A serine in an exposed loop sits at the heart of this site, where the starting nanobody surrounds it with hydrogen bonds and aromatic rings. It belongs to the target, an NAD(P)H-dependent oxidoreductase from a Verrucomicrobiota bacterium.

Target sequence: MEEPSSEYLIVSGSLRSNSRSRAMAQFLTDCYRSQGIAAQMIDLRSLPLPFCDGEAAYDHESVIAVSKTISSARVVIIATPIYNFDASAALKNLIELTGESWEDKIVGFLCAAGGSASYMSVMSFANSLMLDFRCLIIPRMVYATNEDFSDGQLSSSEVRQRVRALALASTRIRNS

Starting nanobody, numbered sequentially along its chain: EVQLVESGGGLVQAGGSLRLSCVASGITLSLLELAWYRQPPGNERDWVATIFLTVTVYADSVKGRFTVSRDNAKNTLYLQMNSLEPEDTATYYCWDVNRDIWGQGTLVTVSS

The two are predicted to dock like this:
């Protein structure tokens, strides 16, 4: 059986069993499907990666497989909880492990936070991707709070529309 | 309609083996990330094993005893469980990550 390949990759960076950012990622998958796109998703909770040590961790089978998956995608959408005004530690670790696989990617963000806060919480993370890997950041970050969810699902019509807009923008933005 | 159905659970003596199956209907199982979880009585669901493309990964507590695999022609995900211990007692669920679909679970009871 051929290994699957998709132009569009969604990375869910939460390690929680009941994750709001994962629910946003799952809704985004539906948005892509409605556009005829079979996006692929990686869930870091069920795909544990070694802590980056700058050495042997790079040789771990899971790291190599995830690196290939990222490298094959044109668009990578990162779904993250907001911890301490930034992305999750799991996502930072993923970037450290997979490095150059991120070069020239088109990157978007789905962010979930506990309450009111700056909508620019992931800008330091986005800045690192731009500077280290020349990523183009989709200027339609989606930020949701607890009130935007019901029964573990993204329920806010306004936020759902923003996710749809992100999905559409991702199909139109190209790197050169 | 669209569903995942686990089977193969049951009562087994410690040291025994079981093979769990997760059959998808109404959809084709994802080829990227598929996982097995288990829920011990009175506890939350714990991750057990994942197949990601051709790579398999396991929780430390089952490594060397459990093997995950899939048969794409049968649209089925498998979990082979060997050397079972009483602490493996749980309801086992399969999860299609991309589609966010869980099965109903199959109960495994390991008696000492």
């Amino acid at each position: 059986m051929e290994e699957p390949s998709s132009e569009y990759l969604i990375v869910s960076g939460s390690l929680r069993s009941n994750s709001r950012s994962r629910a946003m990622a799952q809704f985004l998958t539906d948005c892509y499907r409605s556009q005829g796109i079979a996006a692929q998703m990686i869930d870091l909770r069920s795909l544990p990666l070694p802590f980056c040590d700058g050495e042997a961790a790079y040789d771990h089978e899971s790291v190599i497989a995830v690196s290939k998956t990222i490298s094959s995608a044109r668009v990578v959408i990162i779904a993250t909880p907001i911890y301490n005004f930034d992305a999750s530690a799991a996502l930072k670790n993923l970037i450290e492990l997979t490095g150059e696989s991120w070069e020239d990617k088109i990157v978007g963000f789905l962010c979930a936070a506990g309450g009111s806060a700056s909508y620019m919480s992931v800008m330091s993370f986005a800045n690192s991707l731009m500077l280290d890997f020349r990523c183009l950041i989709i200027p339609r970050m989606v930020y949701a709070t607890n009130e935007d969810f019901s029964d573990g699902q993204l329920s806010s019509s306004e936020v759902r529309q923003r996710v749809r807009a992100l999905a559409l923008a991702s199909t139109r933005i190209r790197n050169s | 309609e669209v569903q995942l159905v686990e089977s193969g659970g049951g009562l087994v003596q410690a040291g025994g083996s079981l093979r769990l199956s997760c059959v998808a209907s109404g959809i084709t199982l994802s080829l990227l990330e598929l996982a097995w979880y288990r829920q011990p009585p009175g506890n939350e669901r714990d991750w057990v094993a994942t197949i990601f493309l051709t790579v398999t990964v396991y929780a430390d507590s089952v490594k060397g005893r459990f093997t995950v695999s899939r048969d794409n022609a049968k649209n089925t995900l498998y979990l082979q469980m060997n050397s079972l211990e009483p602490e493996d007692t749980a309801t086992y669920y399969c999860w299609d990550v991309n589609r966010d679909i869980w099965g109903q679970g199959t109960l495994v009871t390991v008696s000492s």

Every structure here is computed rather than measured, and each effect on binding is a prediction drawn from the modelled interface.

The serine is the target's Ser46, which hydrogen-bonds with the binder's Glu33, Trp47 and Thr50. Nearby, binder Phe52 rests on a hydrophobic patch, while CDR3 lies against the target strand running from Gln40 to Asp43. Each round mutates the baseline, the best design so far, and is compared with it.

Round 1 combines A35L in CDR1 with L53F in CDR2, and is predicted to impair binding severely. Binder Ala35 only grazes target Ser46, and Leu53 rests on target Pro4. The variant has no reliable pose, so crowding by either larger side chain is only a guess.

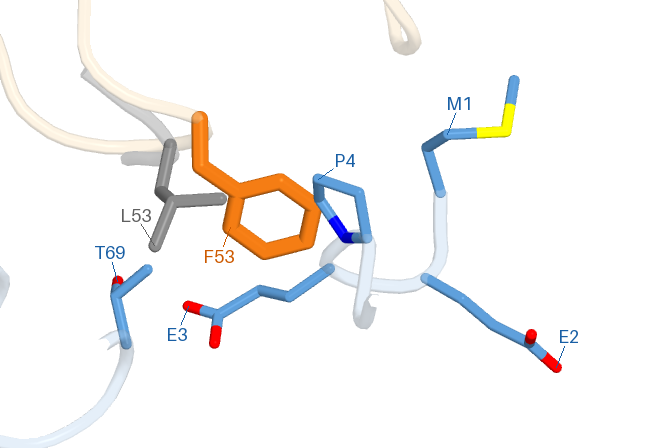
L53F near target Pro4 and Thr69, with the variant overlaid on the baseline pose, the old side chain gray, the new one orange and target residues blue. In every panel, a dashed line is a polar contact in that particular model; the text counts only contacts that most of the models share.

In round 2, E33K in CDR1 brings a large predicted loss of binding. Binder Glu33 lies close to target Asp43, so reversing its charge might look attractive. However, it also hydrogen-bonds to the Asp43 backbone and to target Ser46. Lysine's amine cannot accept hydrogen bonds, which may explain why no dependable pose emerges.

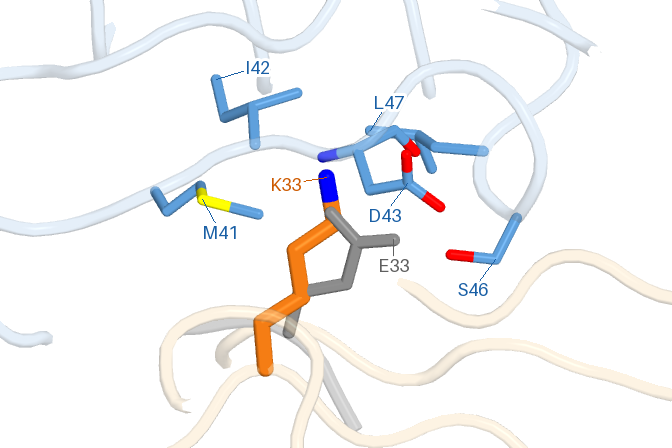
E33K overlaid on the baseline pose, beside target Asp43 and Ser46.

Round 3 pairs F52H with N98F, which together are predicted to impair binding. Binder Phe52 covers target Ile42, Leu47, Ala65 and Val66, while Asn98 in CDR3 hydrogen-bonds to the target's Met41 backbone. The new pose is uncertain, but a polar ring on a greasy patch and a nonpolar ring at a polar contact could both be costly.

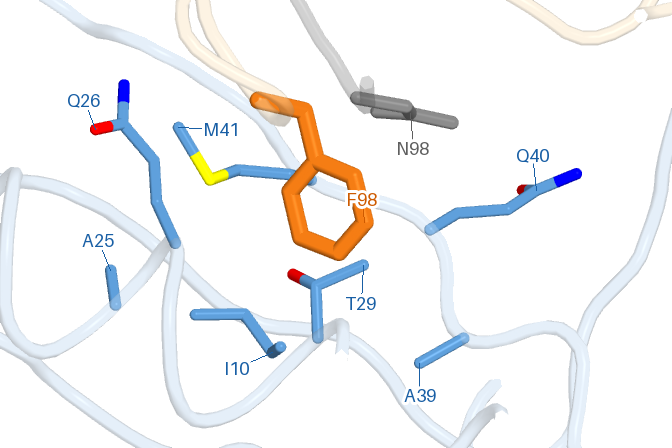
N98F overlaid on the baseline pose, near target Gln40 and Met41.

With L31F and T50N in round 4, predicted binding falls sharply. Binder Leu31 leans on target Pro4, and Thr50 hydrogen-bonds to the backbone of target Ser46. Asparagine may misplace that polar contact, or phenylalanine may be too bulky, but the variant yields no trustworthy pose to tell from.

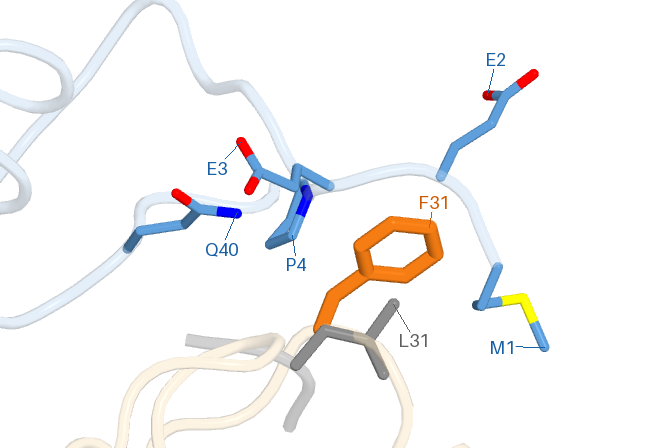
L31F overlaid on the baseline pose, near target Glu3 and Pro4.

Round 5 tries L31N with D100L, and predicted binding is essentially unchanged. Binder Asn31 leaves target Pro4 and just brushes Glu3. In CDR3, Leu100 gives up aspartate's hydrogen bond to target Gln26 but packs against Gln26 and Met41. Either the old contacts are dispensable or the changes offset each other. The starting design remains the baseline.

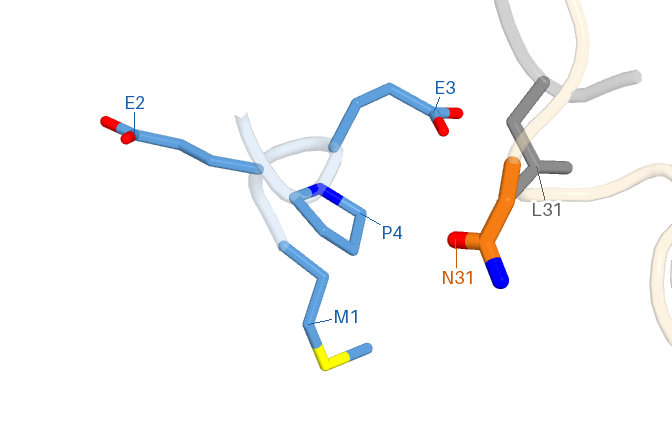
L31N beside target Glu3 and Pro4.

N98W, alone in round 6, is predicted to impair binding greatly. Binder Asn98 fits against target Gln40 and bonds to the Met41 backbone, whereas the tryptophan variant finds no convincing pose. Together with round 3, this suggests that a large ring is a poor substitute for a compact amide along this strand.

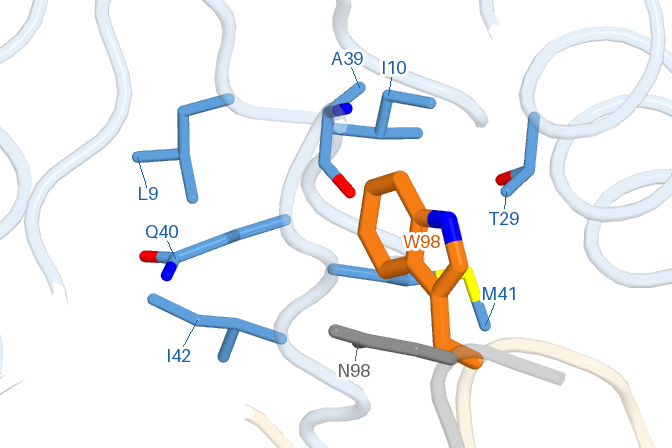
N98W overlaid on the baseline pose, near target Gln40 and Met41.

Round 7 introduces T50A and D100G, at a heavy predicted cost to binding. The binder loses the side chains that hydrogen-bond to target Ser46 and Gln26, and its pose becomes uncertain. Because the Gln26 bond was lost harmlessly in round 5, suspicion falls on Thr50, although glycine could also loosen CDR3.

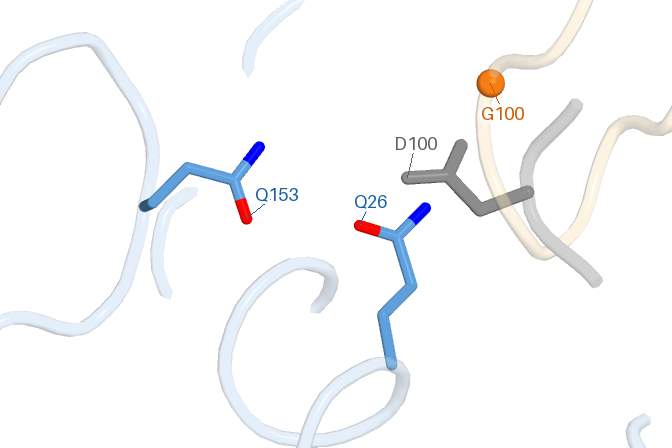
D100G near target Gln26 and Gln153.

In round 8, L31P is predicted to improve binding greatly. Binder Leu31 packs on target Pro4, whereas proline makes only light contact with target Glu3 and Gln40, so the contacts do not explain the gain. Proline restricts the backbone and may hold CDR1 in a favorable shape. This variant becomes the baseline.

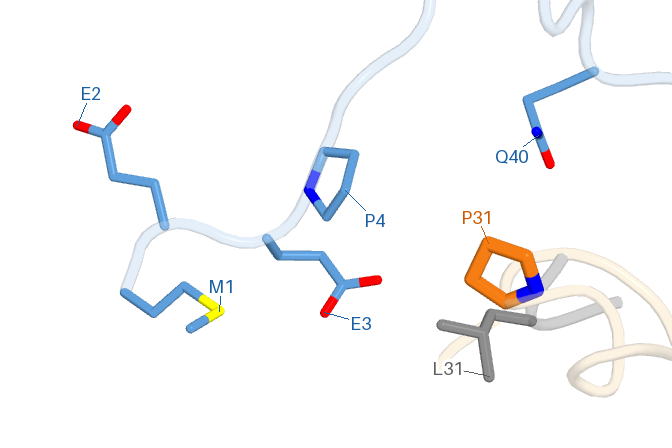
L31P near target Glu3, Pro4 and Gln40.

Round 9 makes L32V and F52L, and predicted binding drops steeply. In the new baseline, binder Leu32 touches target Gln40 and Thr69, but valine keeps only Gln40. Leu52 still covers target Leu47, Ala65 and Val66 but misses Ile42. Both replacements are hydrophobic, so lost reach is a plausible cause.

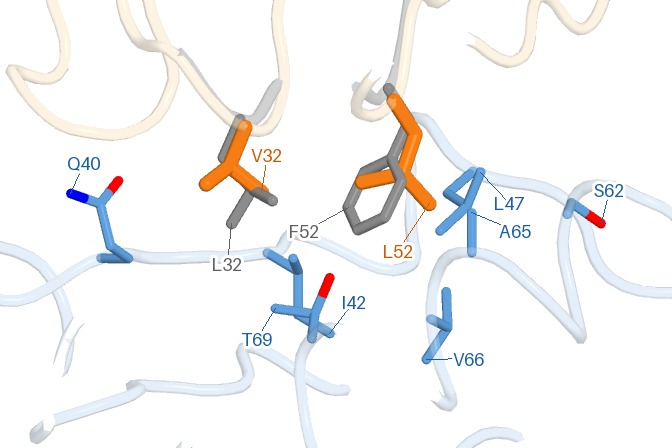
F52L and L32V among target Gln40, Ile42, Leu47, Val66 and Thr69.

E33D, in round 10, is predicted to impair binding severely. Aspartate keeps the charge but is one carbon shorter, and it loses the hydrogen bonds to target Asp43 and Ser46, merely skimming Gln40. New bonds from binder Glu44 to target Ser17 and Asn18 do not compensate. Position 33 seems to need glutamate's length as well as its chemistry.

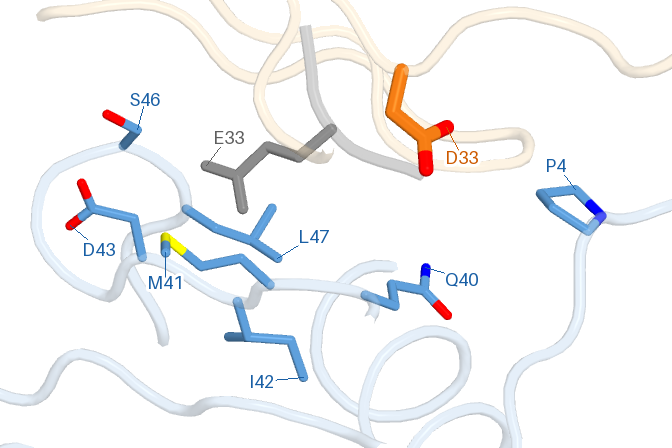
E33D near target Gln40, Asp43 and Ser46.

Round 11 couples L32I with W95F, giving a large predicted decline in binding. Like valine, binder Ile32 retains target Gln40 but loses Thr69. In CDR3, Trp95 lies against target Asp43, while the smaller phenylalanine makes no stable target contact. Either loss could be responsible.

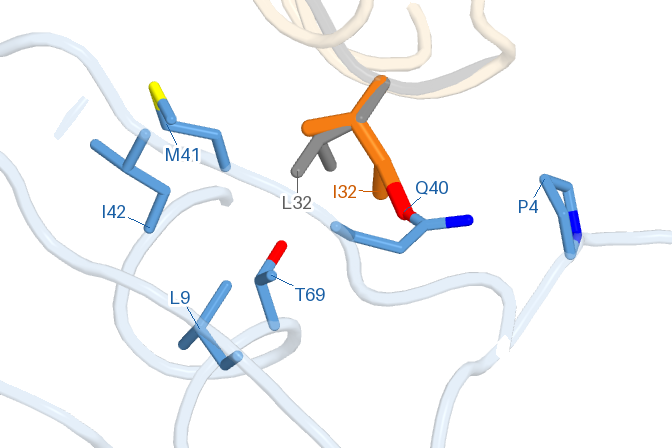
L32I near target Gln40, Ile42 and Thr69.

V55P and D100N, in round 12, are predicted to impair binding strongly. Binder Val55 rests on target Glu61 and Ser62 in a helix, and Asp100 bonds to target Gln26. The variant's pose is unresolved. Asparagine is a mild substitution, so proline distorting CDR2 is a reasonable but untested explanation.

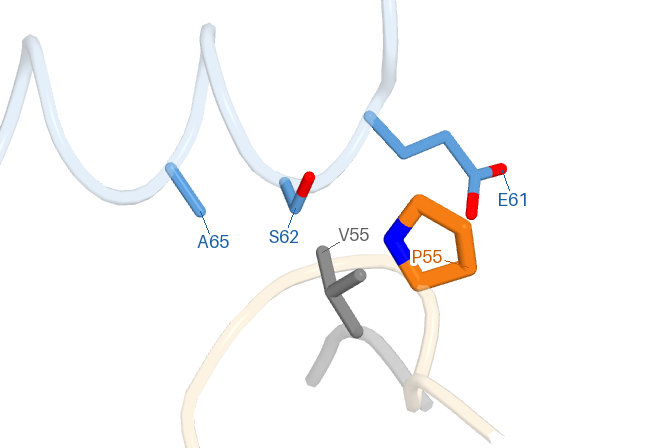
V55P overlaid on the baseline pose, beside target Glu61, Ser62 and Ala65.

For P31V with L32R in round 13, the prediction is much weaker binding. Binder Val31 packs on target Glu3 but lacks proline's backbone constraint. Arg32 trades leucine's packing on target Gln40 and Thr69 for glancing contacts, and Glu33 stops packing on target Asp43. The pair may unsettle this stretch of CDR1.

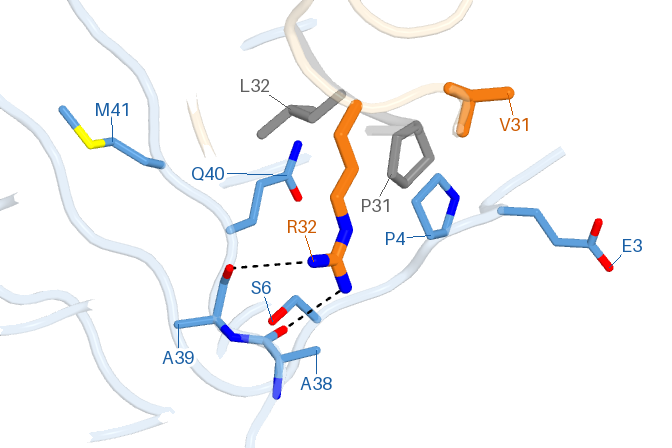
L32R and P31V near target Glu3, Pro4 and Gln40.

Round 14 tests P31H, which is predicted to impair binding greatly. Binder Pro31 only lightly touches target Glu3 and Gln40, yet with histidine no reliable pose forms. That is consistent with proline contributing through loop shape, though the added bulk may also hurt.

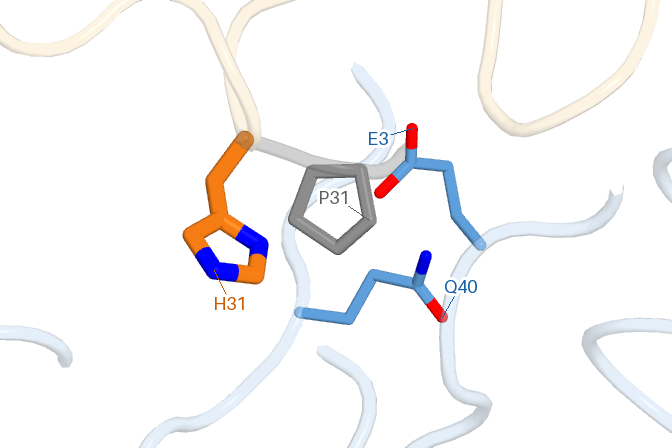
P31H beside target Glu3 and Gln40.

In round 15, E33R and F52Y lower predicted binding drastically, leaving the pose uncertain. Like lysine, arginine cannot accept hydrogen bonds as binder Glu33 can near target Asp43 and Ser46. Tyrosine would bring a hydroxyl to the target's hydrophobic patch around Leu47 and Val66. Either may be at fault.

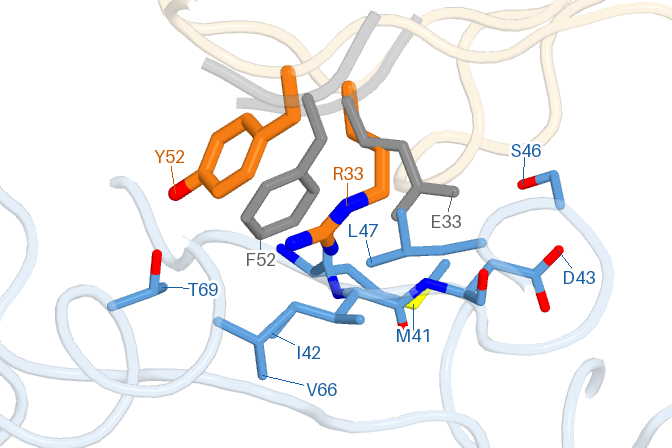
E33R and F52Y overlaid on the baseline pose, near target Asp43, Ser46, Leu47 and Val66.

Round 16 combines V57A and D100I, with no appreciable change in predicted binding. In CDR2, binder Val57 skims target Ser46, Leu47, Pro48 and Ser62, while alanine settles on Pro48. Ile100 packs on target Gln26 without a hydrogen bond, again suggesting that the bond is expendable. The L31P design stays the baseline.

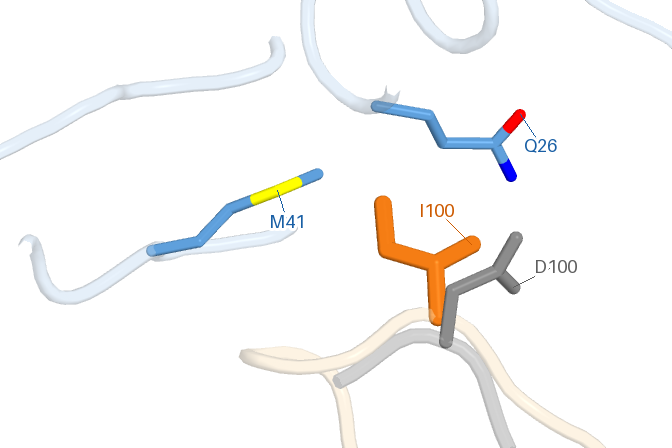
D100I beside target Gln26 and Met41.

In round 17, V57L with D100T is predicted to improve binding. The longer Leu57 turns the binder's faint contacts into packing on target Leu47, Pro48 and Ser62, while Thr100 keeps touching target Gln26. Binder Asn98 also gains a hydrogen bond to target Gln40, though it loses one to the Ala39 backbone. Fuller packing may explain the gain, but neither mutation is tested alone. Both are kept.

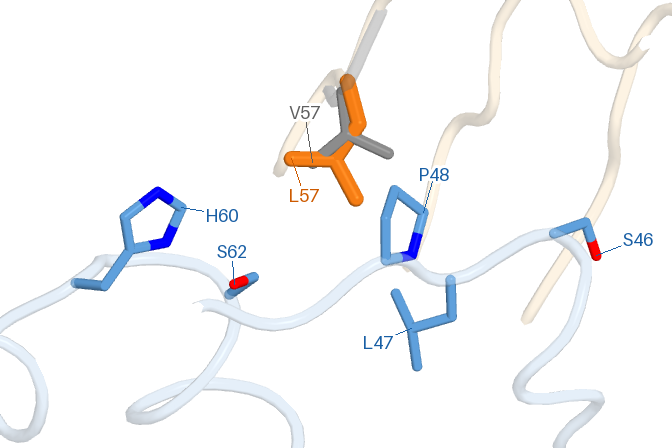
V57L beside target Leu47, Pro48 and Ser62.

The best design carries L31P, V57L and D100T. Its interface is modelled with confidence, and it is predicted to bind far better than the starting nanobody.

Final sequence: EVQLVESGGGLVQAGGSLRLSCVASGITLSPLELAWYRQPPGNERDWVATIFLTVTLYADSVKGRFTVSRDNAKNTLYLQMNSLEPEDTATYYCWDVNRTIWGQGTLVTVSS

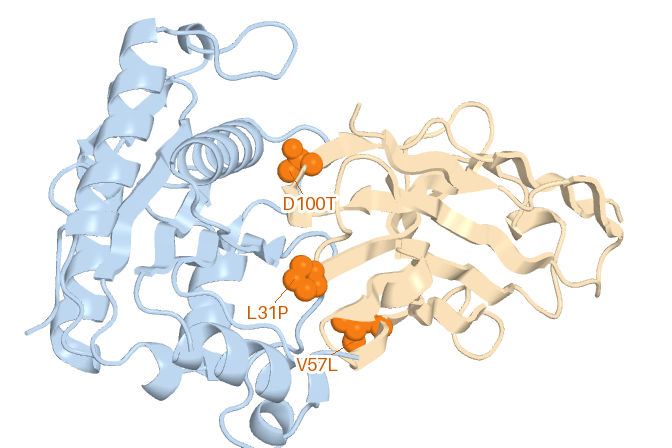
The final complex, with the target pale blue, the binder pale orange and side chains that differ from the start as orange spheres.

The predictions favor a binder that keeps its polar contacts in place: Glu33 reaching target Asp43 and Ser46, Thr50 bonding to the Ser46 backbone, and a compact Asn98 along target Gln40 and Met41. Framework Tyr37 and Trp47 of the binder pack around the same serine. Proline is favored at binder position 31, probably for loop shape. Evidence from paired mutations supports hydrophobic side chains with enough reach: Leu32 and Phe52 around target Ile42, and Leu57 on target Leu47 and Pro48. Binder position 100 tolerates threonine, leucine or isoleucine against target Gln26.

The predictions argue most directly against shortening binder Glu33 or reversing its charge, placing tryptophan at 98, and exchanging Pro31 for histidine. Less certainly, they discourage trimming the binder's Leu32, Thr50, Phe52 or Trp95, and putting a polar ring at position 52.